Designing a minibinder against a soluble P-type ATPase from Legionella

Target, the Legionella soluble P-type ATPase: MLTIDIPGFGDFCLNYALIDFNGTLAVDGKLIQGISEPLNCLSKHLELHIITGDGHGTAKAELEHINCTLTITPAENQAITKREYLHQLNPKETVAIGNGRNDAFILKESILGIAIMGEEGCAADALLSADLIMPSITLALNALQNPQRLRASLRY

Starting binder: SKEYNQAFVKFLAKEVLKALKKYGAEEHAAQHNGWFAQMRKAAKNGDDRALMRVHFRVNIPFVRALRGQGVTQNKASNIFQGFVDAFKELAQ

Co-folded model of the target and the binder:
Amino acid sequence: MLTIDIPGFGDFCLNYALIDFNGTLAVDGKLIQGISEPLNCLSKHLELHIITGDGHGTAKAELEHINCTLTITPAENQAITKREYLHQLNPKETVAIGNGRNDAFILKESILGIAIMGEEGCAADALLSADLIMPSITLALNALQNPQRLRASLRY
Amino acid sequence: SKEYNQAFVKFLAKEVLKALKKYGAEEHAAQHNGWFAQMRKAAKNGDDRALMRVHFRVNIPFVRALRGQGVTQNKASNIFQGFVDAFKELAQ
């Protein structure tokens, strides 16, 4: 559980992280180097959920040592499927992290949406739906463990 | 297909309930049986979206039930994904 107080934005408790795989945690189907430790550190405070269509077929192997729940979804209607997954967790207690057009619902509807403008880019719909934009997943994971960075960006 | 989905739900129910027993999490069996009843109805009706939603209702609490018995989150998740993969192999 992470408790965050941001003036003008709100006070909330995070219990879950719902994270896209390709373009967010991975480039060309490979987990970004150096994020296993930050992810596993975050998993001590949040229940991590990775949700993906797994187009490269690599997610299970790449996440083998990450303390998370992996859900592989059909390719069809991924945006709606991710939205339904968020509602199963609890939008009011979830940080959503993604880069894709099919992340727009979860980025907008979660209590905290973080768009990643990384090596695979970030869809305009994802960027416009999020509360916060980070240039890398590493910076997003670090911000969740340093709430003063979130306050600086989100306070009103 | 309806037949594929019905066979999948039957297979998944058997494996999940067996795993709950294996890992000492039988107290969760009644709740999981309730979700499998919903999945059977969705499969019989050809309601693929309802089936997908109930899929999450089984996966998430299954992982939590095994975590309550000292199984790591990623191991519990891999056990569940293994049931899905095994059925796909059998259905080919």

All structures and effects described here were computed with a structural model, so they are plausible predictions that no experiment has checked.

Mutant 1 carried N59L+R64L. In helix 3 of the starting binder, the first reference, Asn59 hydrogen-bonded to target Thr71 and Arg64 formed a salt bridge with target Glu47. Predicted affinity was lower. Leu59 rested against target Thr69, while Leu64 hardly reached Glu47. Leucine's side chain cannot hydrogen-bond, so leaving that carboxylate with less polar support was a likely cost.

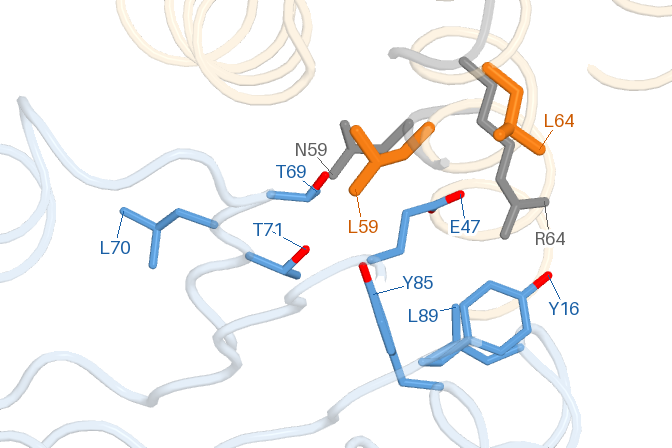
N59L+R64L near target Glu47, Thr69 and Thr71, with old side chains gray, new ones orange and target residues blue. The close-ups each come from a single predicted structure, whose polar contacts are dashed; some don't hold up in repeat predictions, and the text doesn't count them.

Mutant 2 combined R49T+V63L in helix 3. Binder Arg49 had paired with target Glu84, and Val63 had grazed target Thr69. Computed binding went down sharply. Leu63 packed against Thr69, but Thr49 found no lasting partner, and binder Met52 lost target Pro74. This end of the helix may have loosened, though neither replacement could be blamed alone.

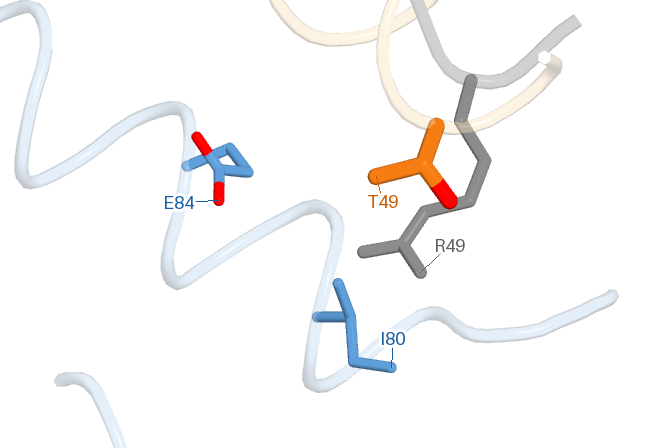
R49T beside target Ile80 and Glu84.

Mutant 3 introduced M52Y+Q73S. Binder Met52, in helix 3, had lain against target Pro74 and Thr81. Gln73, in helix 4, had hydrogen-bonded to target Thr69 and the Leu48 backbone while touching Asn67 and Cys68. The pair was expected to reduce affinity greatly. Tyr52 added contact with target Thr73, but Ser73 lost Leu48 and Thr69, and binder Asp85 lost its salt bridge to target Lys60. Serine was possibly too short to fill the site.

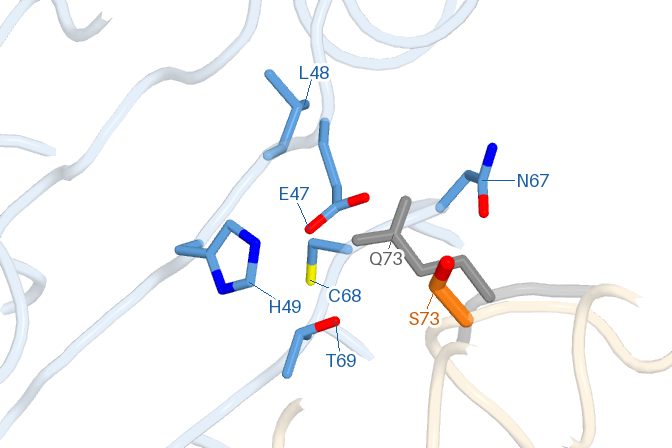
Q73S among target Leu48, Asn67, Cys68 and Thr69.

Mutant 4, R49I+Q73K, replaced the binder arginine paired with target Glu84 and the glutamine bonded to target Leu48 and Thr69. Predicted affinity was far lower. The model could not place this binder reliably, so no contacts were available to explain the loss.

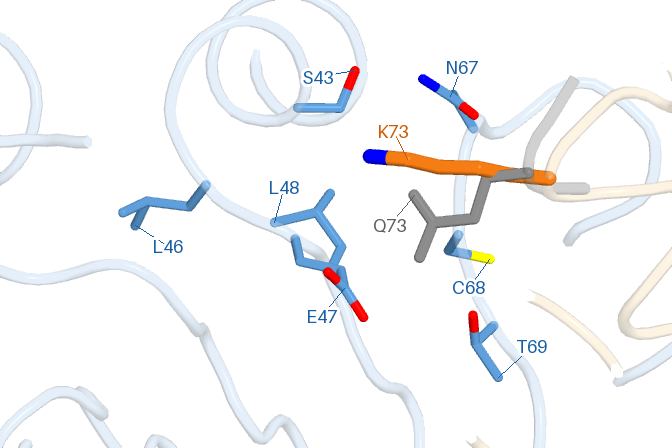
Q73K with target Glu47, Leu48, Asn67 and Thr69.

Mutant 5 carried R49T+N74K. Binder Arg49 had bridged to target Glu84, and Asn74, in helix 4, had bonded to the target Glu64 backbone and touched Ile66. These replacements were predicted to diminish binding. Thr49 made no stable contact, while Lys74 switched to the target Leu63 backbone and left Ile66. Binder Gln73 also let go of target Asn67, suggesting a poorer fit along that loop.

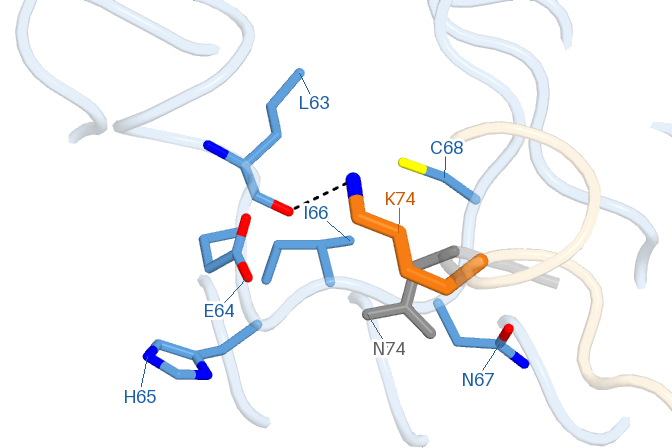
N74K alongside target Leu63, Glu64, Ile66 and Asn67.

Mutant 6 introduced L51F+N78R. Binder Leu51, in helix 3, had no consistent target contact, and Asn78, in helix 4, only brushed target Lys60. Computed binding went up, and this mutant became the reference. Arg78 lay against target Lys60 and Glu64 and hydrogen-bonded to the Lys60 backbone, although binder Arg49 lost its salt bridge. Arginine's reach plausibly helped, but Phe51, still off the target, could have contributed indirectly.

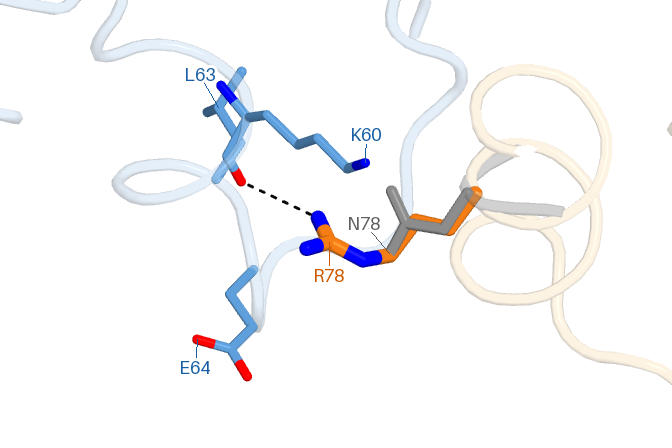
N78R next to target Lys60, Leu63 and Glu64.

Mutant 7 made the helix 3 replacements F56I+I60W. Binder Phe56 had covered target Thr71, Thr81 and Tyr85, and Ile60 had touched target Tyr85 and Gln88. Predicted affinity was much lower. Ile56 no longer reached Thr71, and Trp60 met target His49 and Leu89 instead of the old partners. Both sites stayed hydrophobic, so shape probably mattered.

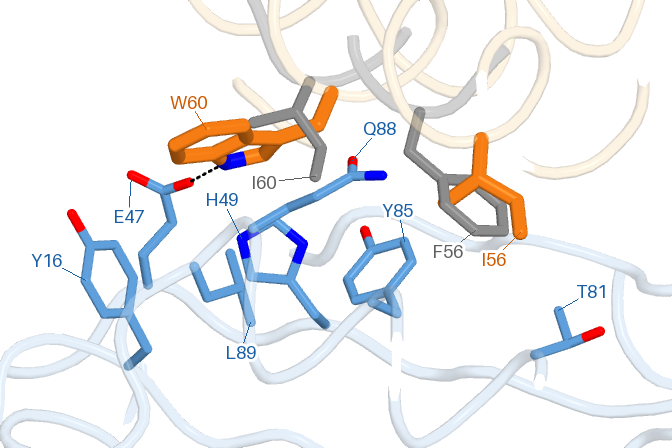
F56I+I60W facing target His49, Thr81, Tyr85, Gln88 and Leu89.

Mutant 8 combined R53E+F56L. Binder Arg53 had formed a salt bridge with target Glu84, one helical turn from where Phe56 met target Thr71, Thr81 and Tyr85. Computed binding went down. Glu53 scarcely contacted the target, and Leu56 traded Tyr85 for target Thr73 and Pro74. Repulsion from Glu84 and loss of the aromatic ring were both reasonable explanations.

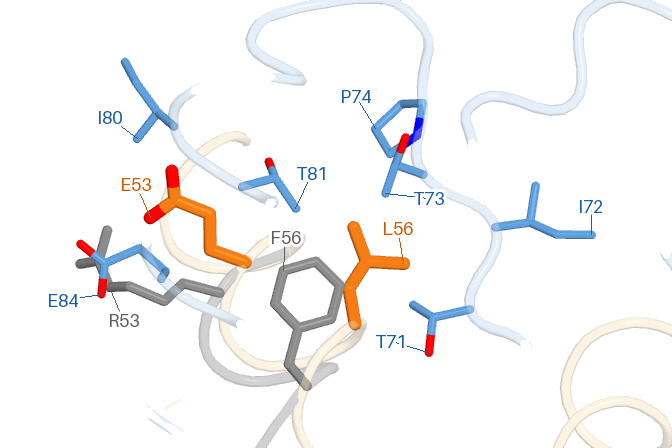
R53E+F56L near target Thr71, Thr81 and Glu84, with the old binder superimposed on the new pose.

Mutant 9 carried R49I+P61Q in helix 3. In the reference, binder Arg49 leaned on target Ile80, and Pro61 had no regular target partner. The pair was expected to enhance affinity and was kept in the new reference. Ile49 and binder Met52 packed against target Glu84, binder Arg57 hydrogen-bonded to target Gln88, and binder Ile60 reached target His49. Gln61 stayed off the target, but removing proline may have relaxed the helix; the two replacements' contributions were not separated.

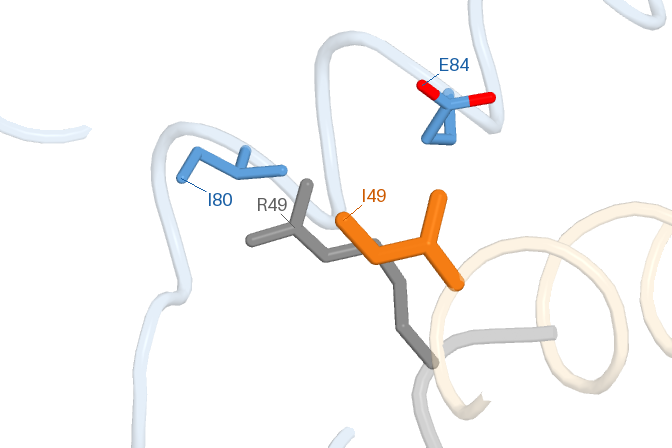
R49I beside target Ile80 and Glu84.

Mutant 10 introduced S77V+R78W in helix 4. Binder Ser77 had touched target Thr69 and hydrogen-bonded to the Leu70 backbone, while Arg78 by now only skimmed target Glu64. Computed binding fell steeply. No trustworthy placement emerged, so losing the serine hydroxyl and crowding the surface remained guesses at the cause.

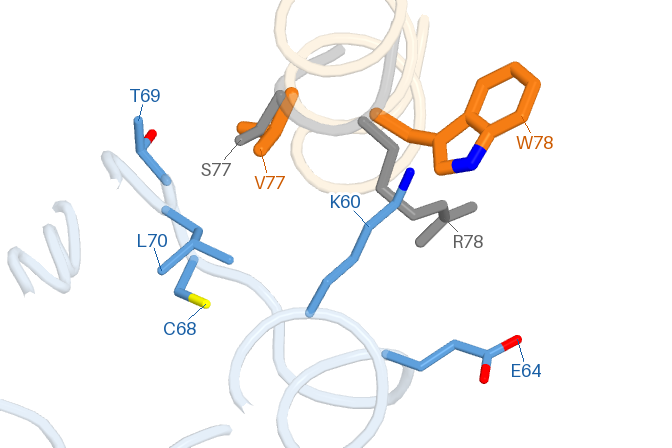
S77V+R78W with target Lys60, Glu64, Thr69 and Leu70.

Mutant 11 combined Q6R+N59D. Binder Gln6, in helix 1, made no lasting target contact, and Asn59 bonded to target Thr71. Predicted affinity was essentially unchanged, and the reference stayed. Arg6 found no target partner, and Asp59 kept the bond, probably because aspartate resembles asparagine in shape and also accepts hydrogen bonds.

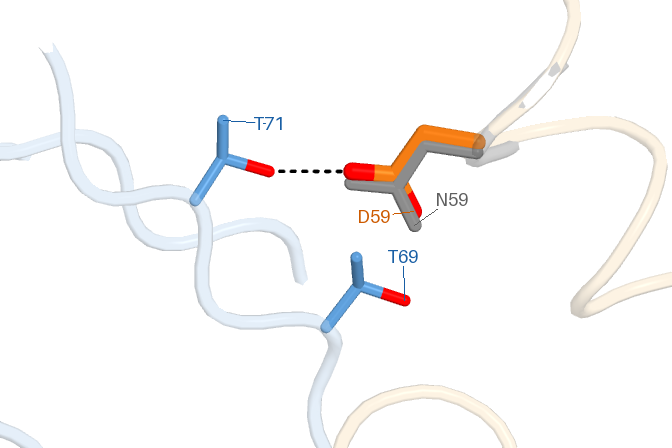
N59D near target Thr69 and Thr71.

Mutant 12, N59L+R64Y, replaced the binder residues bonded to target Thr71 and Glu47, respectively. Computed binding held about level, and the reference was retained. Leu59 again settled on target Thr69, while Tyr64 lay against Glu47 and hydrogen-bonded to both it and target Tyr16. Comparison with mutant 1, though made on a different reference, suggested that position 64 needed polar contacts more than a positive charge.

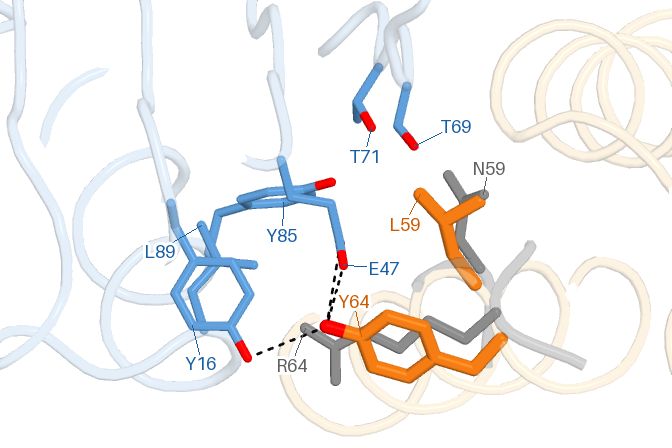
N59L+R64Y among target Tyr16, Glu47, Thr69 and Thr71.

Mutant 13 carried Q73F+N74L. Together, binder Gln73 and Asn74 had hydrogen-bonded to target Leu48, Glu64, Asn67 and Thr69. Little change in affinity was predicted, so the reference stood. Those bonds disappeared, but Phe73 spread across target Glu47, His49, Cys68 and Thr69, and Leu74 touched Asn67. Broad packing apparently compensated for the lost polar network.

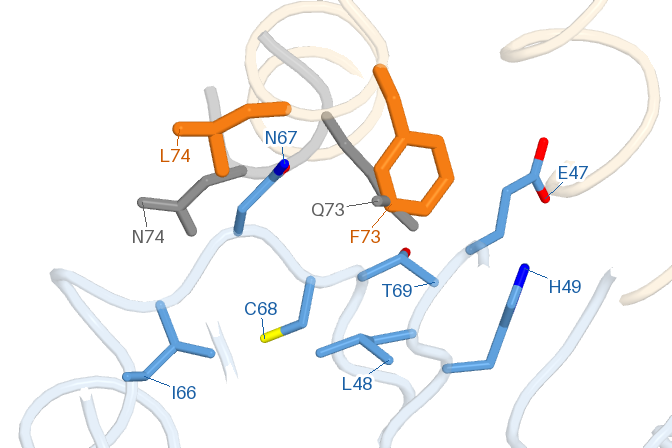
Q73F+N74L against target Glu47, His49, Asn67, Cys68 and Thr69.

Mutant 14 introduced R57Y+R78H. Binder Arg57, in helix 3, had hydrogen-bonded to target Gln88, and Arg78 had lightly touched target Glu64. The replacements were predicted to diminish binding severely. Tyr57 met Gln88 without the bond, His78 rested on target Lys60, and binder Met52, Phe56 and Ile60 all lost some packing. A less snug helix 3 may have been responsible.

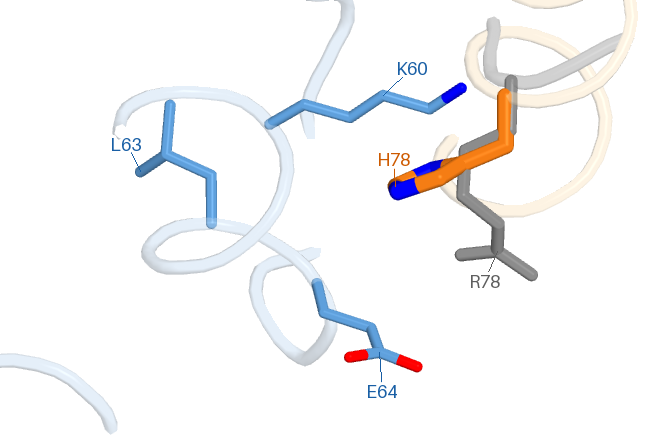
R78H next to target Lys60, Leu63 and Glu64.

Mutant 15 combined M52N+T72H. Binder Met52 had packed against target Thr81 and Glu84, and Thr72, in a binder loop, had just reached target Asn67. Predicted affinity was far lower. Asn52 merely grazed target Pro74, and His72 had no stable target contact. Short, polar asparagine was probably a poor substitute for methionine's long nonpolar surface.

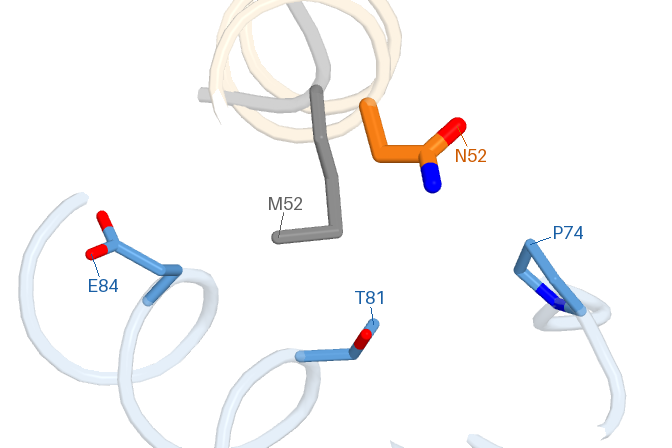
M52N near target Pro74, Thr81 and Glu84.

The best design was mutant 9, which carried R49I+L51F+P61Q+N78R and had a much higher predicted affinity than the starting binder.

Final binder: SKEYNQAFVKFLAKEVLKALKKYGAEEHAAQHNGWFAQMRKAAKNGDDIAFMRVHFRVNIQFVRALRGQGVTQNKASRIFQGFVDAFKELAQ

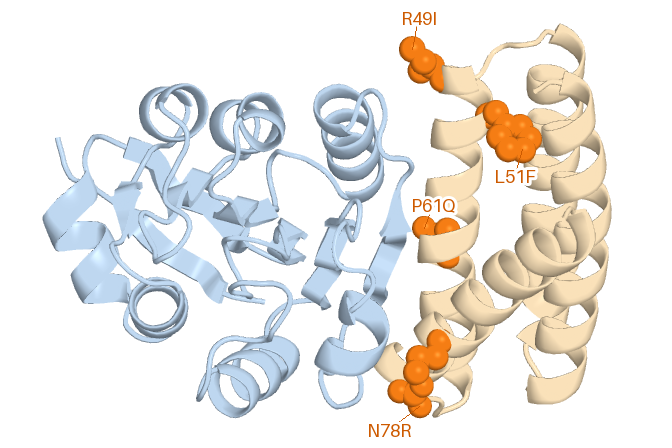
The final complex, with the target pale blue, the binder pale orange and the side chains changed from the start as orange spheres.

On binder helix 3, the predictions favored a hydrophobic patch of Met52, Phe56 and Ile60 over the target surface around Thr81 and Tyr85. Polar residues bordered it: binder Arg53 met target Glu84, Arg57 met Gln88, Asn59 met Thr71, and Arg64 and Arg67 met Glu47. Position 59 tolerated aspartate, or leucine when paired with Tyr64. Ile49 with Gln61, and Phe51 with Arg78, were favored as pairs.

On helix 4, the favored design used Gln73, Asn74 and Ser77 to hydrogen-bond to the target backbone, and Asp85 to pair with target Lys60, although Phe73 with Leu74 served about equally well. The predictions argued against reshaping the hydrophobic patch, facing target Glu84 with an acid, or giving the binder Thr49, Tyr57, Leu64, Ser73, Lys73, Lys74, Val77, Trp78 or His78. Each of these warnings came from paired replacements, so none was established for a single residue.